Interviewer: How does a minibinder cover a sheet where greasy side chains sit among polar ones, with charges around the edges? That is the problem posed by the TATA-box-binding protein of Methanocaldococcus jannaschii.

The target sequence is: MKIMEPEIKIVNVVVSTKIGDNIDLEEVAMILENAEYEPEQFPGLVCRLSVPKVALLIFRSGKVNCTGAKSKEEAEIAIKKIIKELKDAGIDVIENPEIKIQNMVATADLGIEPNLDDIALMVEGTEYEPEQFPGLVYRLDDPKVVVLIFGSGKVVITGLKSEEDAKRALKKILDTIKEVQEL

The starting binder is: SEEEVKIEKEGIKKAILIFAEDFIEATYGAVMEVAGTPEAVYSVYKILLSNFIDTVMKQLYDELSPLEQKILSKIKDELMKDAEEILEEIIKRN

Predicted complex (target, then binder):
């Protein structure tokens, strides 16, 4: 049997970065379009971009969180856009900050139809209640992720920190399914 | 004060829910393709939103005051309920 590599599709990335220190968020709110800053309620500034479609949280410390991006590259584009707007307006910012992935969601198709009842019976760290949910929940320790496995062979993986971890998780899932279904 | 706690709680919730809405919108098509039905989509998002909200809460923690940190530690169930309402609205639009 030839094992085909499952195609991995990254569908969401949450990133963080640091764009400066002691940033004046009232000033940022006047510069960035679609910004909300109400410090009595929340210490961060919330900003929405439409291209790329993302939401950002910006803090006085210079920390920025970005969600809604479909790739790290898309998040980088969004972050570079706000850096440029702030820099052009005279705010002291880090132009090329290091961007870290904090969470990534991927989908894949295993190319096989797993027996979810057998997996739930034989594999620790799984939950399968098909009357409530048609997928099996598999909590992996290494990489530390949650995998949702459907009888169709389709999966959703959340909690990823890298694409490499997605590949590792998928290999472990495939090896586990082969073991279970050969017994 | 009780009024200050209420105001800060609503502000924290609003910020996280804006993020949750963007997350749902970005992932919905792929989740529906995997789950196959709107009913299954709700169950998938129970897992995805829990993990996502934990991620955002972890990223906010050090930016918050001790009072805000205490509020944050108590609101996950409320956030999940509110995010589910957002999910319901997104499902109806699609």
């Amino acid at each position: 049997m030839k094992i085909m590599e499952p195609e991995i599709k990254i569908v969401n990335v949450v990133v963080s970065t640091k764009i400066g220190d002691n940033i004046d968020l009232e000033e940022v709110a006047m510069i960035l379009e679609n910004a909300e800053y109400e410090p009595e309620q929340f210490p961060g500034l919330v900003c929405r971009l439409s291209v790329p479609k993302v939401a950002l949280l910006i803090f006085r410390s210079g920390k920025v969180n970005c969600t809604g991006a479909k790739s790290k590259e898309e998040a980088e584009i969004a972050i570079k856009k706000i850096i440029k707007e702030l820099k052009d307006a005279g705010i002291d910012v880090i132009e090329n900050p290091e961007i870290k992935i904090q969470n990534m969601v991927a989908t894949a198709d295993l190319g096989i139809e797993p027996n979810l009842d057998d997996i739930a019976l034989m594999v620790e760290g799984t939950e399968y209640e098909p009357e409530q949910f048609p997928g099996l929940v598999y909590r992996l320790d290494d990489p530390k992720v949650v995998v949702l496995i459907f009888g169709s062979g389709k999966v959703v993986i959340t909690g990823l920190k890298s694409e490499e971890d997605a590949k590792r998780a998928l290999k472990k899932i495939l090896d586990t399914i082969k073991e279970v279904q050969e017994l | 004060s009780e009024e200050e706690v209420k105001i800060e709680k609503e502000g924290i919730k609003k910020a996280i829910l804006i993020f949750a809405e963007d997350f749902i919108e970005a992932t919905y098509g792929a989740v529906m393709e995997v789950a196959g039905t709107p009913e299954a989509v709700y169950s998938v998002y129970k897992i995805l939103l829990s993990n996502f909200i934990d991620t955002v809460m972890k990223q906010l923690y050090d930016e918050l005051s001790p009072l805000e940190q205490k509020i944050l530690s108590k609101i996950k169930d409320e956030l999940m309920k509110d995010a589910e309402e957002i999910l319901e609205e997104i499902i109806k639009r699609n």

Designer: It has to bury nonpolar surface while leaving polar groups with partners or water. All structures and outcomes here are computed, not measured.

Interviewer: What do the binder mutations E8F and V44A do?

Designer: Together they are expected to hurt. In helix 2, V44 touches target F133, L148 and F150, whereas alanine reaches only F133. Position 8, in helix 1, only grazes the target either way. Neither mutation can be blamed alone, and the starting design stays.

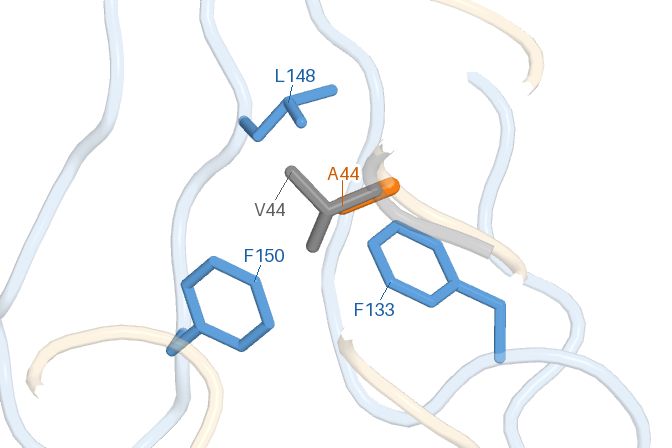
V44A near target F133, L148 and F150, with the old side chain gray, the new one orange and target residues blue. Each close-up shows one of several predicted models, with close polar atoms joined by dashes; the description keeps to bonds found in a majority of the models.

Interviewer: And V44A paired with T55V?

Designer: The calculation sees little difference. A44 sheds the same contacts, while valine, shaped like threonine, stays against target Q102 and N103. A smaller residue 44 seems tolerable in this pairing, but only improvements are carried forward.

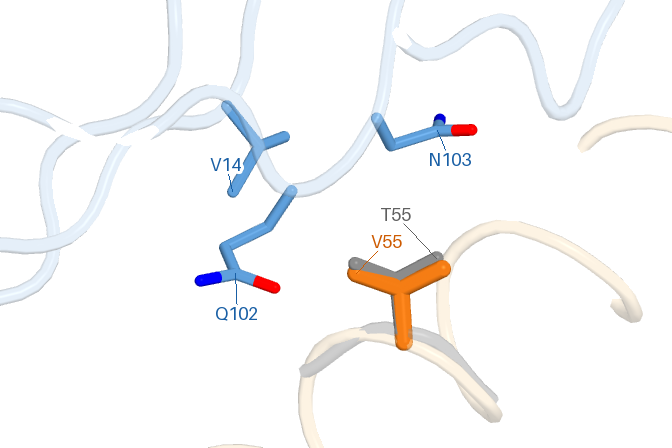
T55V beside target V14, Q102 and N103.

Interviewer: What about I18V, S43G and E68Q?

Designer: That mutant is predicted to bind better and becomes the best design so far. The contacts don't explain why. V18 in helix 1 still meets target V46 and R48, Q68 in helix 3 still meets target P43, and G43 in helix 2 nearly loses touch with target F133.

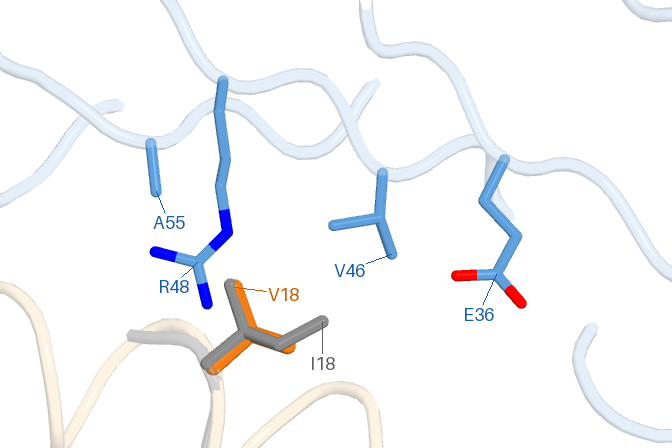
I18V with target V46 and R48.

Interviewer: Building on that, F19Q?

Designer: It is slightly favored by the calculation, so it is kept. Phenylalanine lies across target A55, L56, L57, N65, C66 and T67. Glutamine still touches L57 and T67, and adds hydrogen bonds to N65, T67 and the backbones of A55 and N65. An amide plausibly suits this partly polar patch.

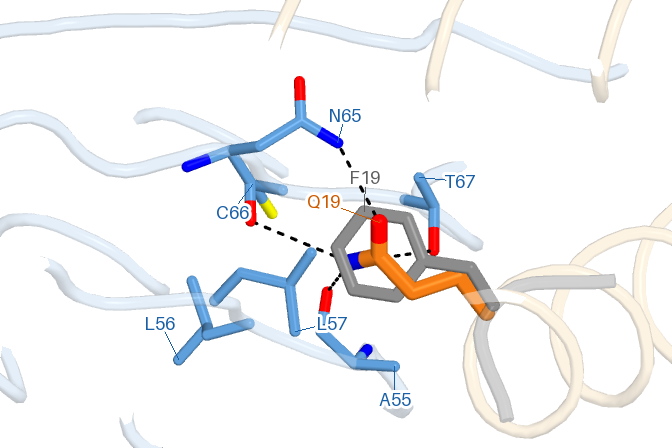
F19Q among target A55, L57, N65 and T67.

Interviewer: How does A26D fare?

Designer: It comes out about even. This helix 1 residue trades contact with target G68 for a salt bridge to target K53. Meanwhile binder V18 loses its packing and Q19 a hydrogen bond, which may cancel any gain.

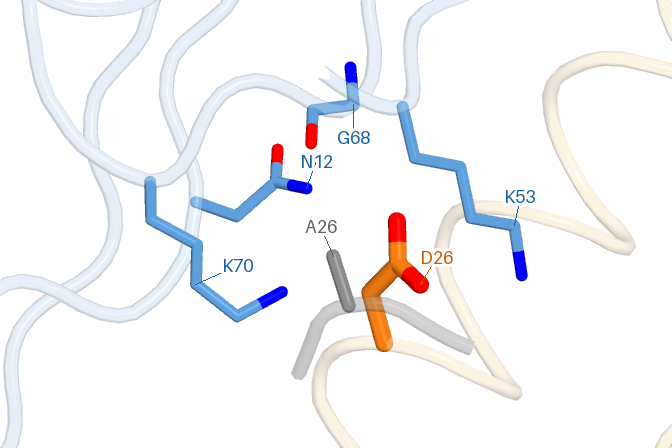
A26D near target K53 and G68.

Interviewer: What happens with E8K and D22T?

Designer: The pair is expected to help, and both join the best design so far. Where E8 hardly makes contact, K8 rests on target E40 and hydrogen-bonds to its backbone. T22 gives up aspartate's salt bridges to target R48 and K53 and its bond to the A55 backbone, and sits against target V54 and A55. A positive charge may suit the acidic E40 loop, but the credit cannot be divided.

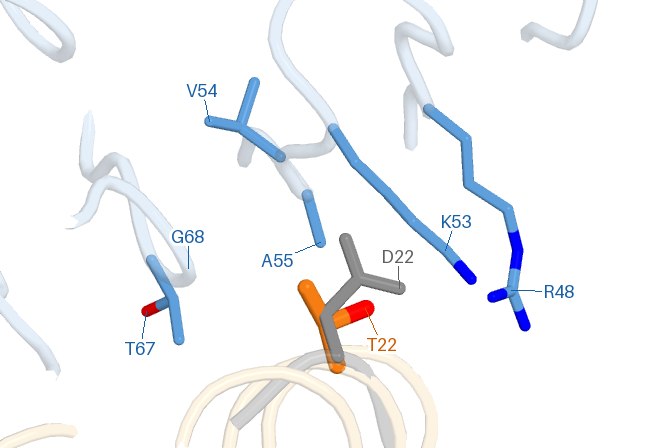
D22T with target R48, K53, V54 and A55.

Interviewer: And I47Y?

Designer: Predicted binding hardly moves. Tyrosine adds target V137 to isoleucine's contacts with V146 and L148, but its helix 2 neighbor N51 loses hydrogen bonds to target N103 and T158, perhaps offsetting the extra packing.

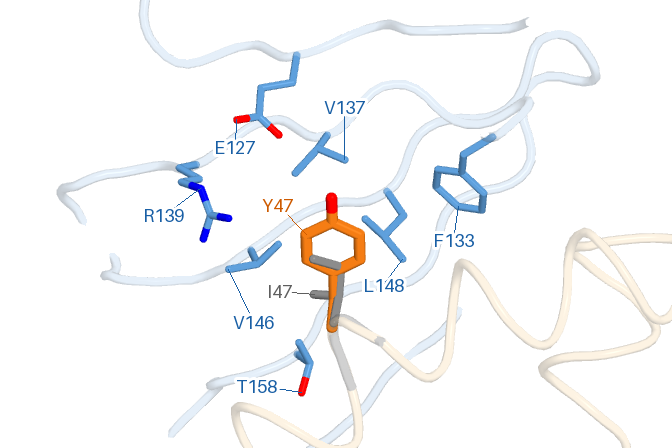
I47Y beside target V137, V146 and L148.

Interviewer: Suppose K8Q, F23Y and N51Q come together?

Designer: The calculation has no real preference. Q8 loses the bond to target E40, while Y23 adds target T67 to its contacts with N12 and V105. Q51 keeps hydrogen bonds to target T158 and G159 but drops the one to N103.

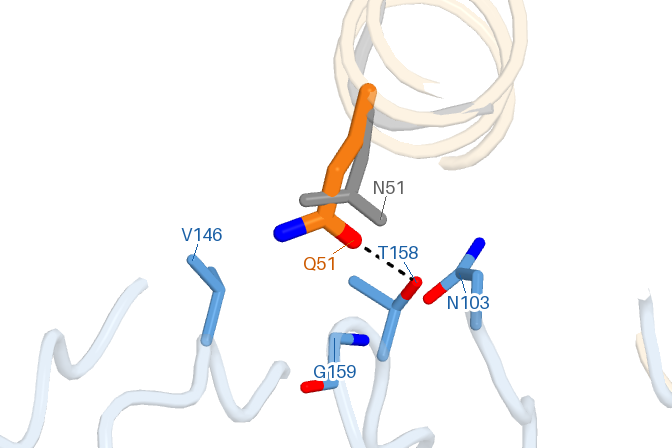
N51Q near target N103, T158 and G159.

Interviewer: What of Q19L with I47W?

Designer: This mutant is predicted to bind worse. Leucine fits against target A55, L57 and T67 but cannot make glutamine's hydrogen bonds. Tryptophan reaches beyond isoleucine to target V137 and R139, and binder K14 loses its salt bridge to target E36. Lost polar pairing, added bulk or both could be responsible.

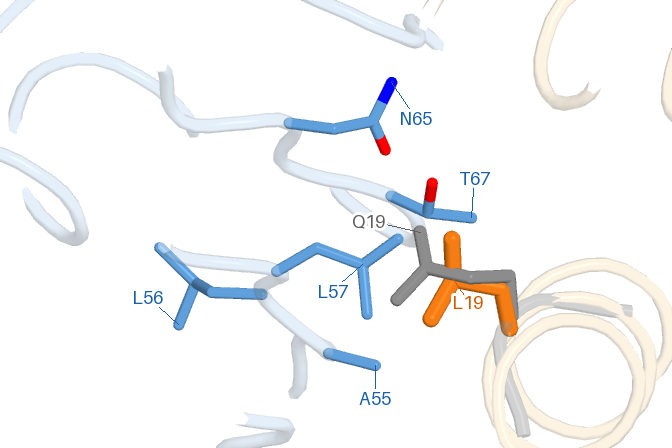
Q19L among target A55, L57, N65 and T67.

Interviewer: How about V18T, A40G and Q59E?

Designer: They are expected neither to help nor to hurt. T18 keeps valine's contacts with target V46 and R48, and G40 largely gives up target P134. In helix 2, E59 swaps side-chain hydrogen bonds to target K63 and Q102 for a salt bridge to K63.

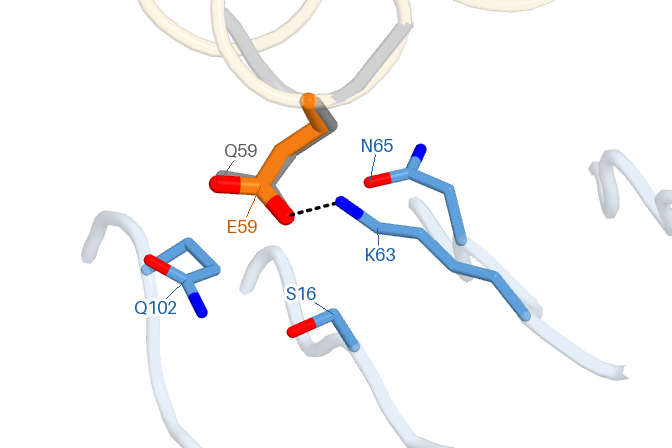
Q59E with target K63 and Q102.

Interviewer: And Q19T?

Designer: It is predicted to bind about as well. Threonine touches only target L57, without glutamine's bonds to A55, N65 and T67. Those particular bonds therefore look dispensable, and a polar side chain of modest size may be enough.

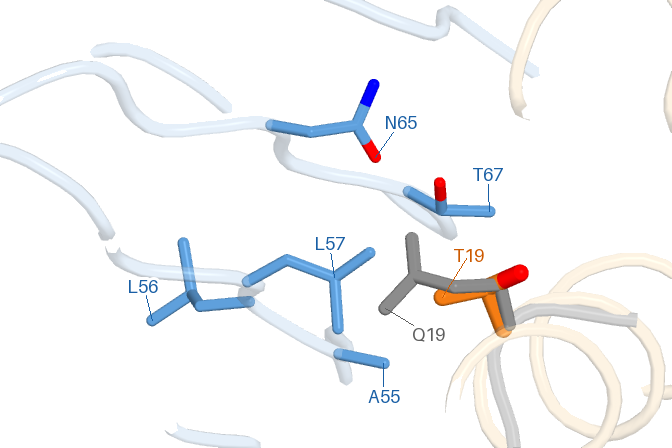
Q19T beside target A55, L57, N65 and T67.

Interviewer: What do T27M and T55S do?

Designer: They leave the prediction much the same. In helix 1, methionine extends threonine's contacts with target V11 and N12 to V105. Serine in helix 2 loses the bond to target N103 and only brushes it and Q102, so gain and loss may balance.

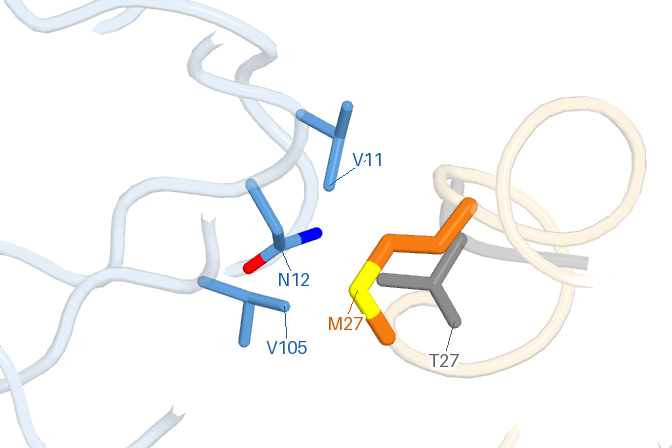
T27M near target V11, N12 and V105.

Interviewer: What about V44E?

Designer: It is disfavored by the calculation. Glutamate meets the same target residues as valine, F133, L148 and F150. The likely cost is burying a charge among nonpolar side chains that cannot replace the water it loses.

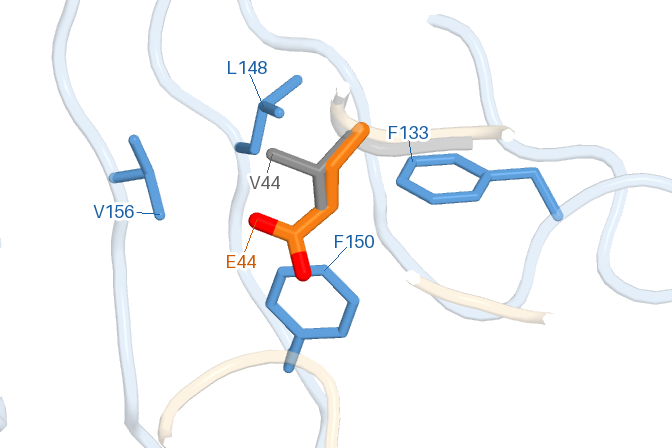
V44E with target F133, L148 and F150.

Interviewer: And Q59E by itself?

Designer: That mutation is about neutral in the calculation. A salt bridge to target K63 again replaces glutamine's side-chain hydrogen bonds. Binder K58 also comes close to target K161, a like charge that might offset it.

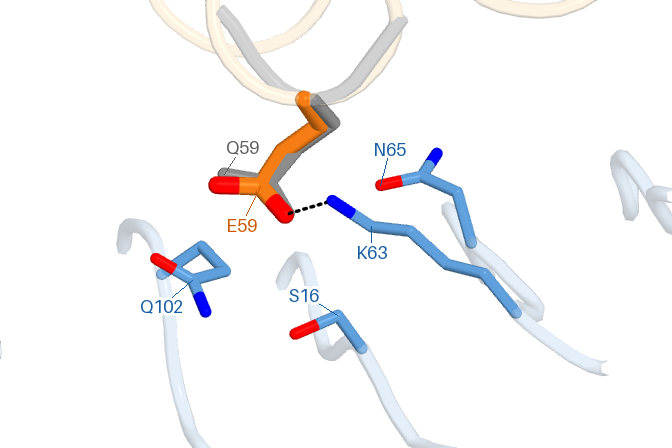
Q59E among target S16, K63, N65 and Q102.

Interviewer: How does Q59L compare?

Designer: It is predicted to match the best design so far, roughly. Leucine loses the hydrogen bonds to target K63 and Q102 but still lies against N65 and Q102, suggesting those bonds bring little net benefit.

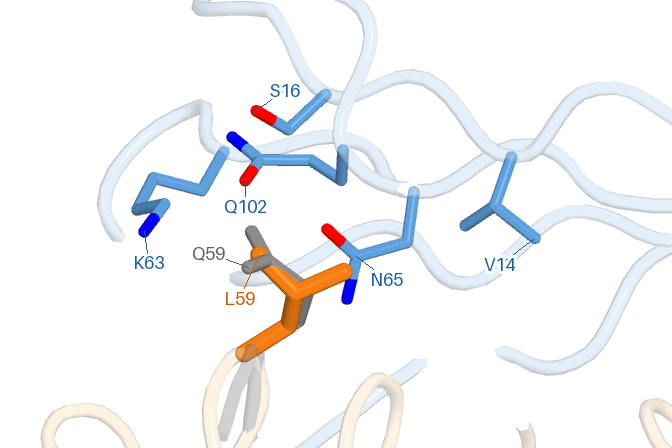
Q59L beside target K63, N65 and Q102.

Interviewer: And V44L with Q59R?

Designer: Little change is expected. Leucine keeps valine's nonpolar partners and adds target V156. Arginine retains a hydrogen bond to target Q102 but brings positive charge near K63. Their separate effects are unresolved.

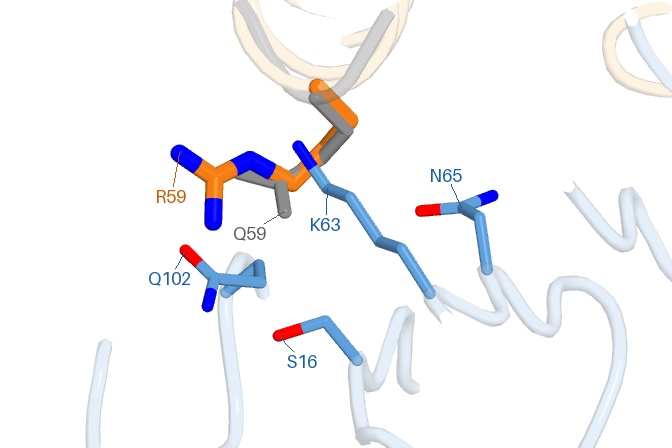
Q59R near target K63, N65 and Q102.

Interviewer: What happens with G11Y and A26Y?

Designer: The calculation disfavors this mutant. Y11 reaches target E38 and Q41, where glycine makes almost no contact. Y26 keeps target G68 and adds K53, bonding to its backbone. Yet binder N51 loses its bonds to target N103 and T158, so the two rings on helix 1 may disturb how helix 2 sits.

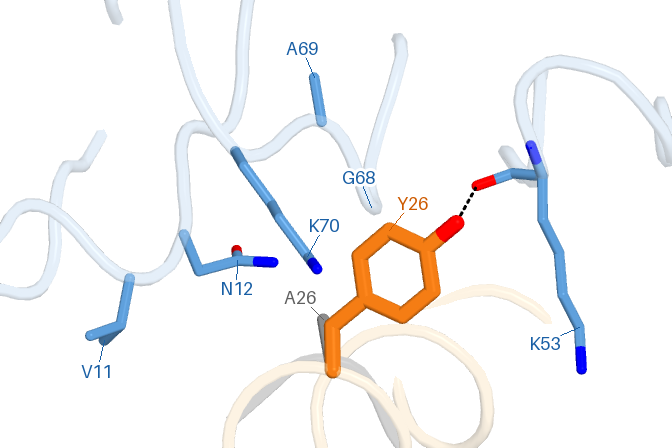
A26Y with target K53 and G68.

Interviewer: Which design is best overall?

Designer: The one carrying E8K, I18V, F19Q, D22T, S43G and E68Q. It is predicted to bind far better than the start, and its interface is modelled with confidence.

Its sequence is: SEEEVKIKKEGIKKAILVQAETFIEATYGAVMEVAGTPEAVYGVYKILLSNFIDTVMKQLYDELSPLQQKILSKIKDELMKDAEEILEEIIKRN

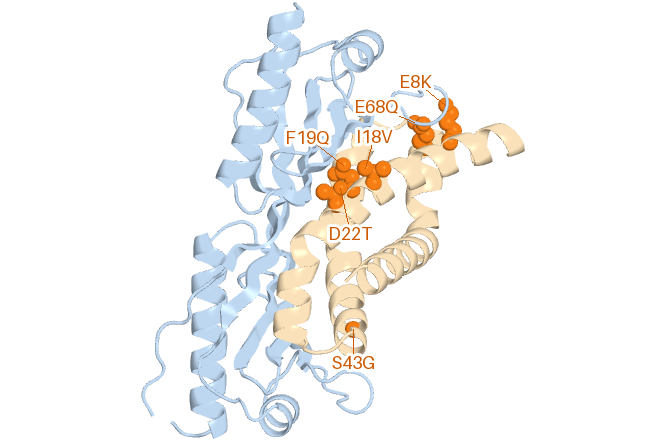
The final complex, with the target pale blue, the binder pale orange and side chains that differ from the start as orange spheres.

Interviewer: So what does this target want from a binder?

Designer: The predictions favor two helices laying nonpolar side chains across the sheet and its flanking loops. Binder V34, V44, I47 and L48 cover the patch around target F133, L148, F150 and V156. Binder F23 and F52 occupy the middle, and I12, A15 and L60 meet target F42. Most of these roles are read from the model without a mutation to test them.

Polar groups belong in between. Glutamine or threonine suits binder position 19, and binder N51 hydrogen-bonds to target N103 and T158. At the edge, binder K14, E21 and E25 pair with target E36, R48 and K53. In the binder, K8 with T22 is favored as a set, as is V18 with G43 and Q68, while position 59 accepts amide, acidic or nonpolar side chains.

The predictions argue against glutamate at binder position 44 and for caution with bulk. The pairs placing aromatic rings at 8, at 11 and 26, or tryptophan at 47 are disfavored, though no ring is isolated as the cause. An extra contact or salt bridge alone is no assurance of better predicted binding.